# Antibody recognition of a HEPN domain-containing protein

The target was a HEPN domain-containing protein: MAYEELRERGLVEEIRPDFRQVSLLLARASKDLATAGANLSIDKAWAYIIAYQAMLRAAKALVMAEGWRVKGRDQARTFVILIGEILGEEGRALVNGFDRMRRKRQDLMEEPQTPIPRYEVEGALKDAQALIEKLVELAREKNPQLALL

The starting antibody Fv, with its heavy chain (HC) and light chain (LC) each numbered sequentially, was: VH: EVQLVESGGGLVQPGGSLRLSCAASGFTFSGYNMNWVRQAPGKGLEWVGEIFAALFQKTTHYAESVKGRFTISRDDSKNSLYLQMNSLKTEDTAVYYCARTVWDEIDGKYTFLGLDPWGQGTTVTVSS VL: DIVMTQTPLSLSVTPGQPASISCKSSQSFDENEIAKLFNWVLQKPGQSPQRLIYEASNRDSGVPDRFSGSGSGTDFTLKISRVEAEDVGVYYCMQNGNPITFGQGTKLEIK

In silico complex, binder last:
Amino acid sequence: MAYEELRERGLVEEIRPDFRQVSLLLARASKDLATAGANLSIDKAWAYIIAYQAMLRAAKALVMAEGWRVKGRDQARTFVILIGEILGEEGRALVNGFDRMRRKRQDLMEEPQTPIPRYEVEGALKDAQALIEKLVELAREKNPQLALL
Amino acid sequence: EVQLVESGGGLVQPGGSLRLSCAASGFTFSGYNMNWVRQAPGKGLEWVGEIFAALFQKTTHYAESVKGRFTISRDDSKNSLYLQMNSLKTEDTAVYYCARTVWDEIDGKYTFLGLDPWGQGTTVTVSS
Amino acid sequence: DIVMTQTPLSLSVTPGQPASISCKSSQSFDENEIAKLFNWVLQKPGQSPQRLIYEASNRDSGVPDRFSGSGSGTDFTLKISRVEAEDVGVYYCMQNGNPITFGQGTKLEIK
């Protein structure tokens, strides 16, 4: 449903799923999350930004596994919409966290002196981990070989 | 029940080394930052250091009084926290506690809930 | 490092009477919410420390409602409306503004 509406708006396009590429994106998402965690004691804002990027790569992997690619303007918001549809009511807390981090990441990029407390960044990294684990699980269910990582 | 149990304390001479262990049970150990806190005889609590959860790449932080001499590590497969103490001084004499950093999402915000639980402590005596 | 200064360092109280402990931090955090990082910890005689109050004013599970915490900025207070014999021990303020620091402790005794 959401895919068809977004396609009509030029925000997604159909592709053939490439499960080797899906596996590479998921692996990169995991590496990005580890990099975010390592940066917590070095640069909190950067840790937050990298954690968001990790979630976005996992979302790209799942959308590709379903046979779609996001395109056009405001792609980050399109991913929030799609992941919201896929996860449904059960995943609403995860999607709310994803959208909150999308907005906060924008603030951090535009205003470099924006303060962010350590425990907010720790929480964001935990939210990112939880979303990525769920997206990996769903992406693996789409793979005919069941061996994504 | 969430539980922490320290071991490895004892008597050691100045300049010596000692390794403390903390066995954890009743919770997902790898998901929590862990601390060492000490208490000299008749004195107050002093934070020694922290090791972050696996998600945060197990980075470590130390009180200035122990930097370069103490090393915190963890083995998440064994639910165990360690404190390696080298170049010990008489002022390192204390009861050593391990304690778990607790925080949770409350009303959409991450809230620090303090250190809970604490272990029962293990005594280190540094004396000639 | 943030220095936590407790007063008094010792308190002797008749059972049933109130008690008050003050804790002052050497500075406010740049992140504007030091109260969210502020705890009270109790160490009863012969026991390990235990969490008492978190976020400056929230009682931990099982803590009687005669305990109350308050404060903002750099000034925090723990009050016991009616001291009982089981309340004896050493009370510490604690903060986790990186690094964790403790106050000196306040020993509460029964007169």

All structures and outcomes described here were computed predictions, and none was measured in an experiment.

## HC CDR2 and LC CDR3 around target S41 and R118

Round 1 made the substitution HC T59->R in the starting design, the first baseline. The threonine, in CDR2, had only grazed target S41. The predicted effect on binding was strongly detrimental, and the baseline was kept. The variant could not be placed on the target with confidence, so no contacts explained the loss, though a long, positively charged side chain may have been hard to accommodate there.

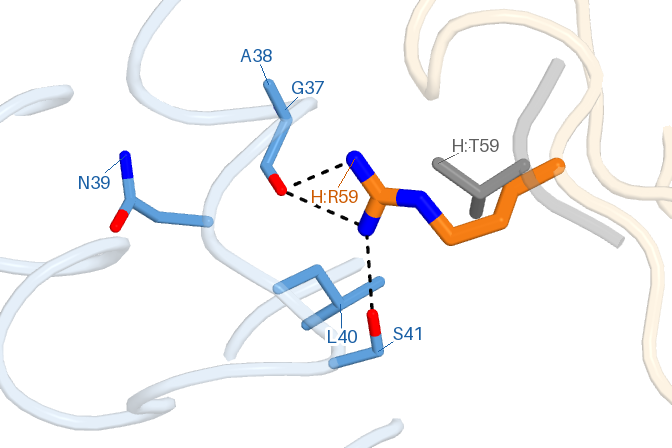
HC T59->R is shown near target G37, A38, L40 and S41, with the old side chain gray, the new one orange and target residues blue, as in all close-ups. Throughout, dashed lines are the polar contacts of just the one model drawn; some don't hold up in repeat predictions, and the text doesn't count them.

Round 2 tried HC E50->W, replacing a CDR2 glutamate that formed a salt bridge with target R118. Predicted binding went down sharply, and the glutamate stayed. No reliable arrangement of the complex emerged. Tryptophan both removed the arginine's charge partner and added a bulky ring, and either change could have been responsible.

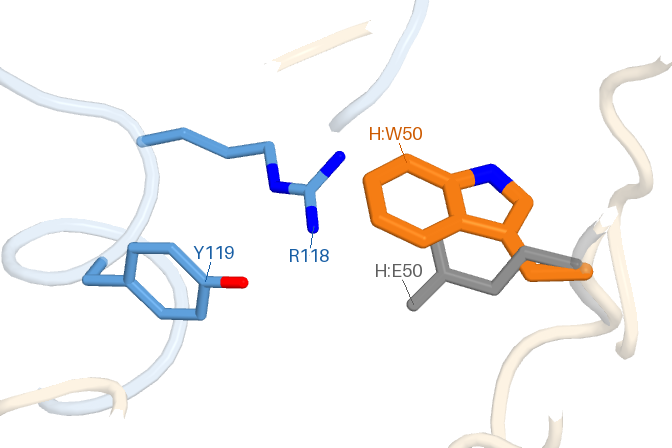
HC E50->W is overlaid on the earlier design's pose beside target R118 and Y119.

Round 3 introduced LC N98->D in CDR3, where the asparagine made only marginal contact with target R118. By the prediction, the substitution likely favored complex formation, and the variant became the baseline. The aspartate lay against target R118 and formed a salt bridge with it. Because asparagine and aspartate are nearly the same in size and shape, the added negative charge was the probable source of the gain.

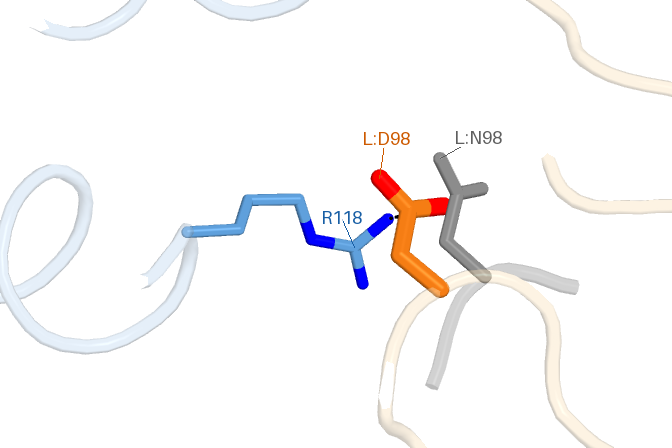
LC N98->D is shown with target R118.

## The target helix around E122 and neighboring R118

Round 4 made HC F56->Y in CDR2, where the phenylalanine rested against target L40, E122, L125 and K126. As far as predicted binding went, the substitution was beneficial, and it was carried forward. The tyrosine still met target L40, E122 and L125 and added a hydrogen bond to the backbone of E122. Its packing with target K126 lapsed, as did that of HC W103 with target E122. The hydroxyl probably supplied a polar anchor while the ring continued to cover the leucines.

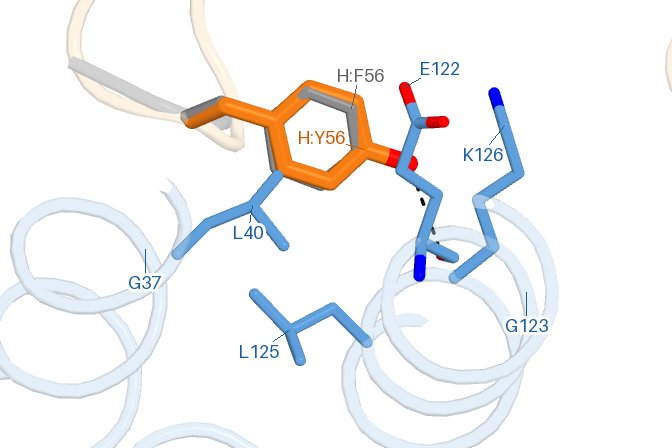
HC F56->Y is shown among target L40, E122, L125 and K126.

Round 5 tested HC Y110->W in CDR3. In the current baseline, this tyrosine lay over target G123 and K126. The computed effect on binding was about neutral, and the substitution was not adopted. Tryptophan kept those contacts, reached target D127, and hydrogen-bonded to both D127 and the backbone of G123. HC W103 also regained its packing against target E122. The richer contacts did not explain the unchanged outcome.

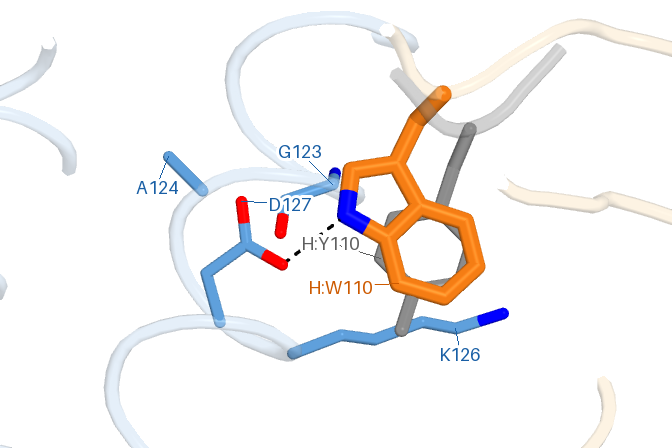
HC Y110->W is shown with target G123, A124, K126 and D127.

Round 6 tried LC D98->W at the aspartate paired with target R118. Modelled binding went down, and the aspartate was retained. The tryptophan leaned on target R118 but could form no salt bridge, while HC W103 gained packing and a hydrogen bond with target E122. Aromatic rings can associate favorably with arginine, but here an opposite charge appeared to be the better partner.

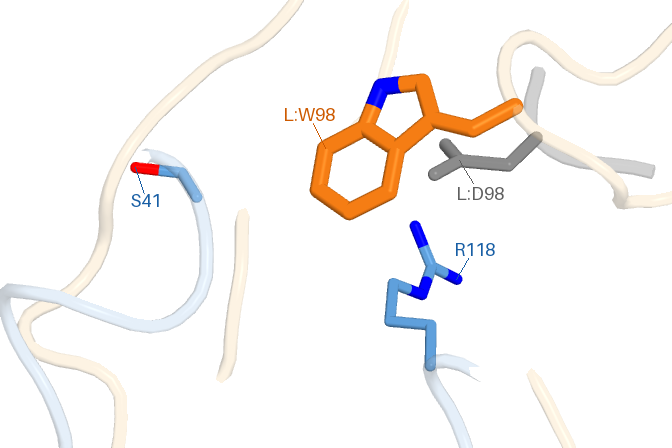
LC D98->W is shown near target S41 and R118.

Round 7 combined HC L55->Q/G108->Y. The CDR2 leucine sat among target L33, L125, K126 and Q129, and the CDR3 glycine just brushed target R100. The pair was predicted to disfavor complex formation strongly and was dropped. The variant had no dependable bound model. A polar amide may have been a poor match for the target's leucines, or tyrosine may have strained a loop that relied on glycine's flexibility, but the effects could not be separated.

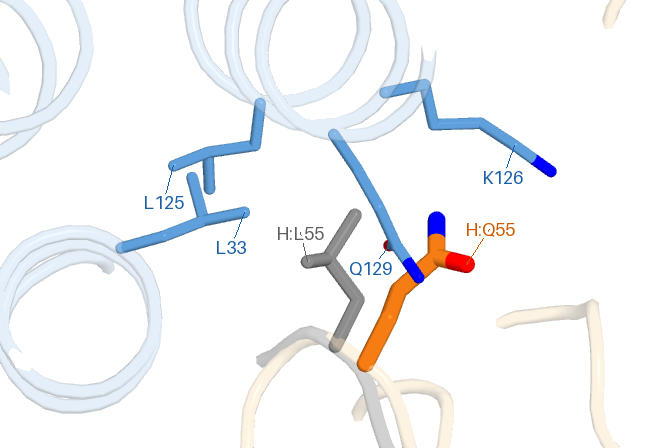
HC L55->Q is shown among target L33, L125, K126 and Q129.

Round 8 combined HC N33->K/G108->N. The CDR1 asparagine hydrogen-bonded to target E122, and the glycine lay at the fringe of target R100. For binding to the target, the pair was computed to be highly detrimental, and the baseline stood. The lysine formed a salt bridge with target E122 but also came close to the positive charge of target R118. HC N108 remained a marginal contact, HC F52 gained packing with target E122, and HC Q57 lost it with target A34 and G37. Repulsion may have outweighed the new salt bridge, although a cost from replacing the glycine could not be excluded.

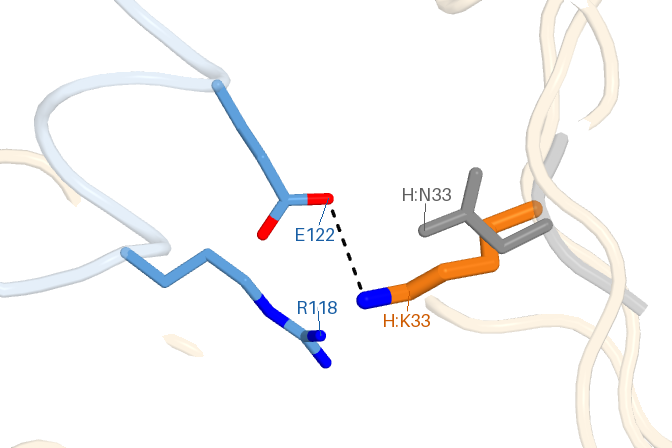
HC N33->K is shown with target R118 and E122.

Round 9 made HC Y56->E, replacing the ring that covered target L40, E122 and L125 and bonded to the E122 backbone. The predicted effect on binding was severely detrimental, and the tyrosine stayed. How the variant would sit on the target was uncertain. Glutamate presumably offered the leucines too little nonpolar surface and brought a like charge toward target E122.

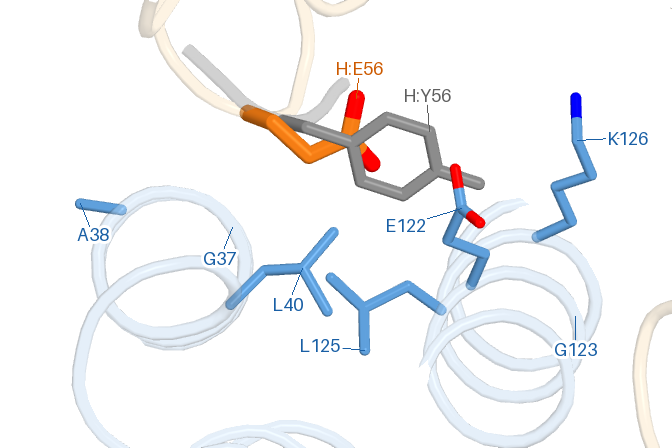
HC Y56->E is overlaid on the earlier design's pose near target L40, E122, L125 and K126.

Round 10 put the opposite charge in place of the same tyrosine, beside target L40, E122 and L125, with HC Y56->R. Expected binding fell steeply, and the baseline was unchanged. Again no trustworthy complex was obtained. Since both charges fared badly, the site seemed to prefer a neutral, largely nonpolar side chain despite the nearby target glutamate.

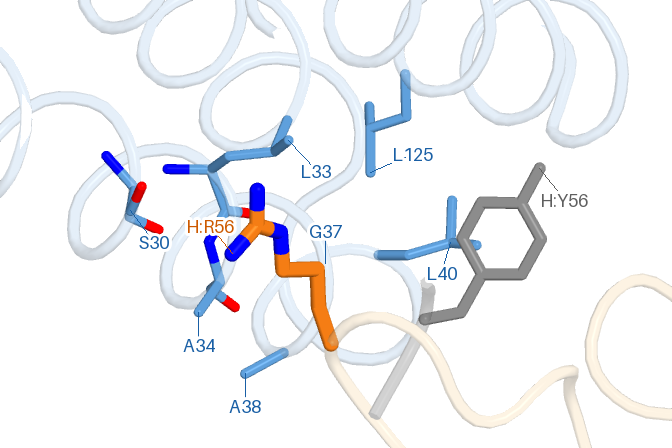
HC Y56->R is overlaid on the earlier design's pose near target L33, G37, L40 and L125.

Round 11 applied LC D98->N, returning the salt-bridge partner of target R118 to its starting identity. According to the prediction, this likely disfavored complex formation, so the aspartate remained. The asparagine once more only skimmed the arginine. This mirrored round 3 and suggested that the charge still mattered with HC Y56 in place.

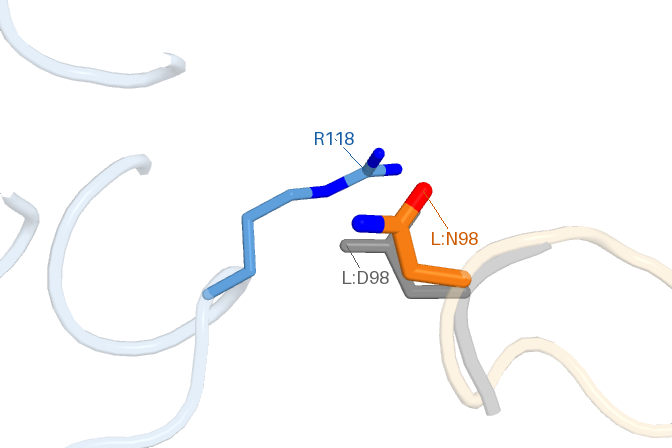
LC D98->N is shown beside target R118.

## HC CDR2 and CDR3 around target K126

Round 12 tested HC Y110->E at the CDR3 tyrosine lying over target G123 and K126. As far as modelled binding went, the substitution was very detrimental, and it was discarded. The bound geometry was too uncertain to assign contacts. Glycine leaves a flat patch on a helix that suits a broad ring, which may explain why tyrosine and tryptophan were both tolerated over target G123. Glutamate lacked that shape and may also have been repelled by target D127.

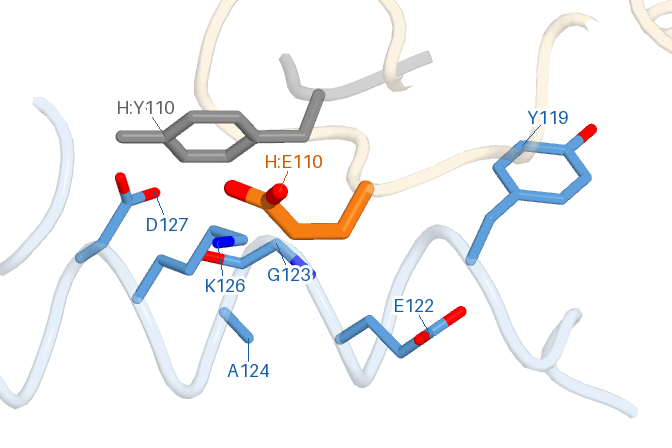
HC Y110->E is overlaid on the earlier design's pose near target E122, G123, K126 and D127.

Round 13 made HC L55->W at the leucine nestled among target L33, L125, K126 and Q129. The computed effect on binding was strongly detrimental, and the leucine was kept. With no convincing placement of the variant, the cause could only be inferred. Tryptophan preserved hydrophobic character, so its size and rigid shape were the likelier problem.

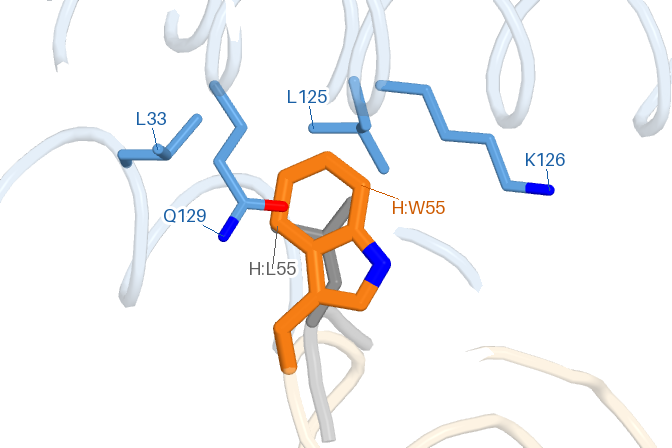
HC L55->W is shown with target L33, L125, K126 and Q129.

Round 14 combined HC W103->I/Y110->W in CDR3. In the baseline, HC W103 touched target K126, and HC Y110 touched target G123 and K126. Predicted binding went up sharply, and both substitutions entered the baseline. The isoleucine fitted against target E122 and K126. The new tryptophan covered target G123, K126 and D127, with hydrogen bonds to D127 and the G123 backbone. Elsewhere, the backbone of HC G31 gained a hydrogen bond to target K126, and LC K36 met target Y119.

HC Y110->W alone had made the same contacts in round 5 without a clear benefit, so the gain appeared to require HC W103->I, either by itself or in cooperation with its partner. The smaller side chain may have let the surrounding loops settle closer to the helix.

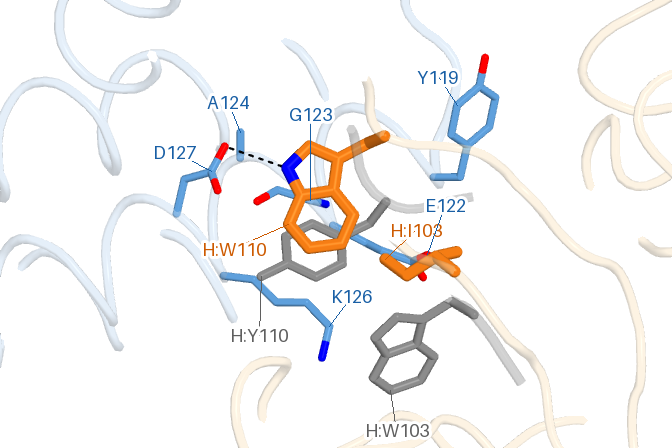
HC W103->I/Y110->W is shown with target Y119, E122, G123, K126 and D127.

## The CDR3 loops near target R100 and R118

Round 15 changed both CDR3 loops with HC E105->N/LC N96->H. The glutamate formed a salt bridge with target R100 but lay near the like charge of target D127, and the LC asparagine scarcely reached target R118. The prediction was that the pair likely left complex formation about unaffected, and it was not adopted. HC N105 had no salt bridge and only slight contact with target D127, while LC H96 hydrogen-bonded to target R118. The lost attraction may have been offset by reduced repulsion and the new bond.

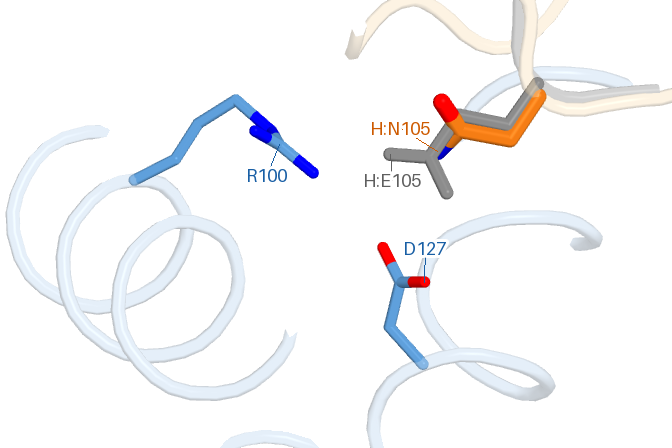
HC E105->N is shown with target R100 and D127.

## The surfaces at target L40 and G123

Round 16 tried HC Y56->V at the tyrosine that spanned target L40, E122 and L125 and bonded to the E122 backbone. For predicted binding to the target, the substitution was highly detrimental, and the tyrosine remained. Valine contacted target G37 and L40 but no longer engaged E122 or L125. Nonpolar character alone was apparently insufficient, and the position seemed to need the reach of an aromatic ring to span both helical segments.

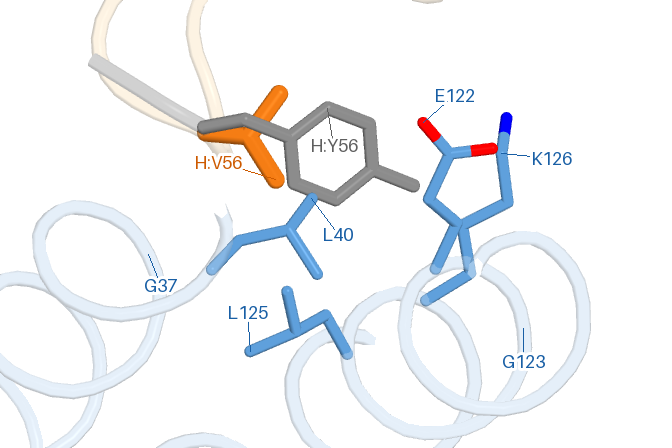
HC Y56->V is shown among target G37, L40, E122 and L125.

Round 17 combined HC W110->Y/T111->E in CDR3. The tryptophan covered target G123, K126 and D127 and hydrogen-bonded to D127 and the G123 backbone, while the threonine lightly touched target Y119. The modelled effect on binding was strongly detrimental, and the baseline was retained. Tyrosine kept the packing and the bond to target D127 but lost the backbone bond, and the glutamate found no lasting partner on the target. HC I103 gained target Y119 and lost K126. The bond from HC G31 to target K126 and the salt bridge from HC E105 to target R100 also disappeared. These changes suggested a shift of the loop, which could not be assigned to either substitution alone.

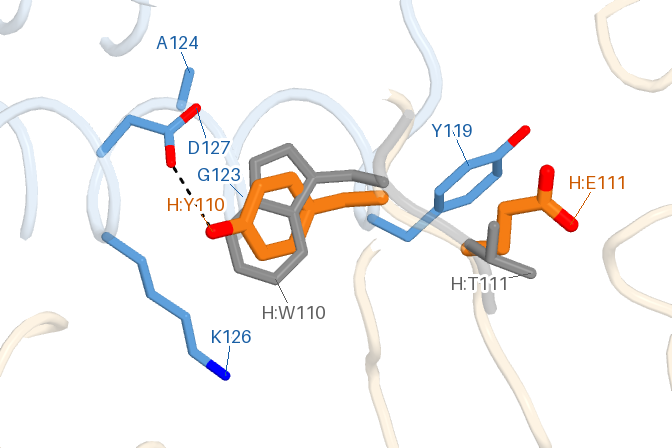
HC W110->Y/T111->E is shown with target Y119, G123, K126 and D127.

## The interface as a whole

The best design was that of round 14, which carried HC F56->Y/W103->I/Y110->W and LC N98->D and was predicted to bind far better than the start.

Its sequence was: VH: EVQLVESGGGLVQPGGSLRLSCAASGFTFSGYNMNWVRQAPGKGLEWVGEIFAALYQKTTHYAESVKGRFTISRDDSKNSLYLQMNSLKTEDTAVYYCARTVIDEIDGKWTFLGLDPWGQGTTVTVSS VL: DIVMTQTPLSLSVTPGQPASISCKSSQSFDENEIAKLFNWVLQKPGQSPQRLIYEASNRDSGVPDRFSGSGSGTDFTLKISRVEAEDVGVYYCMQNGDPITFGQGTKLEIK

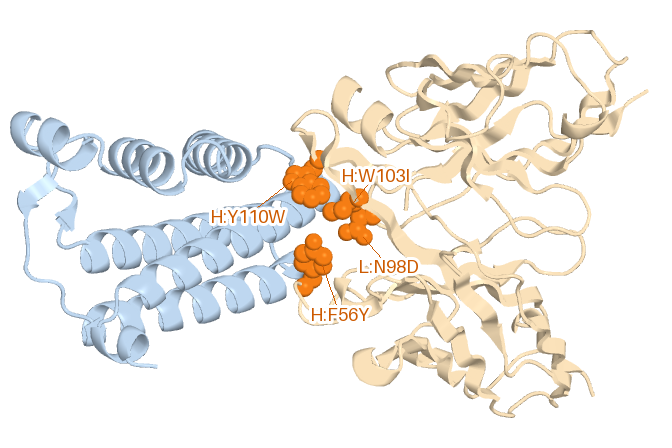
The whole final complex is shown with the target pale blue, the binder pale orange and the side chains that differ from the start as orange spheres.

The confidently modelled final interface centered on the target helix running from R118 to Q129 and the adjoining surface from L33 to L40. Against the target's leucines, the predictions favored a medium-sized aliphatic residue, HC L55, and a neutral aromatic ring, best supplied by HC Y56 with its hydrogen bond to the backbone. Along target E122 to D127, they favored the compact HC I103 together with the broad ring of HC W110.

Near target R118, the predictions favored acidic side chains at HC 50 and LC 98, although the LC D98 salt bridge seen in earlier baselines was not among the final contacts. HC N33 gave target E122 a neutral hydrogen-bond partner. HC F52 lay against target L40 and R118, and HC F112, LC K36 and LC L37 gathered around target Y119, but these residues were never varied.

The predictions argued against charged or short side chains at HC 56, tryptophan at HC 50, HC 55 or LC 98, arginine at HC 59, and glutamate at HC 110. Lysine at HC 33, glutamine at HC 55, glutamate at HC 111 and replacements for HC G108 were also suspect, though tested only in pairs. Overall, they favored nonpolar side chains sized to the helical surface, with each charge suited to all of its neighbors on the target.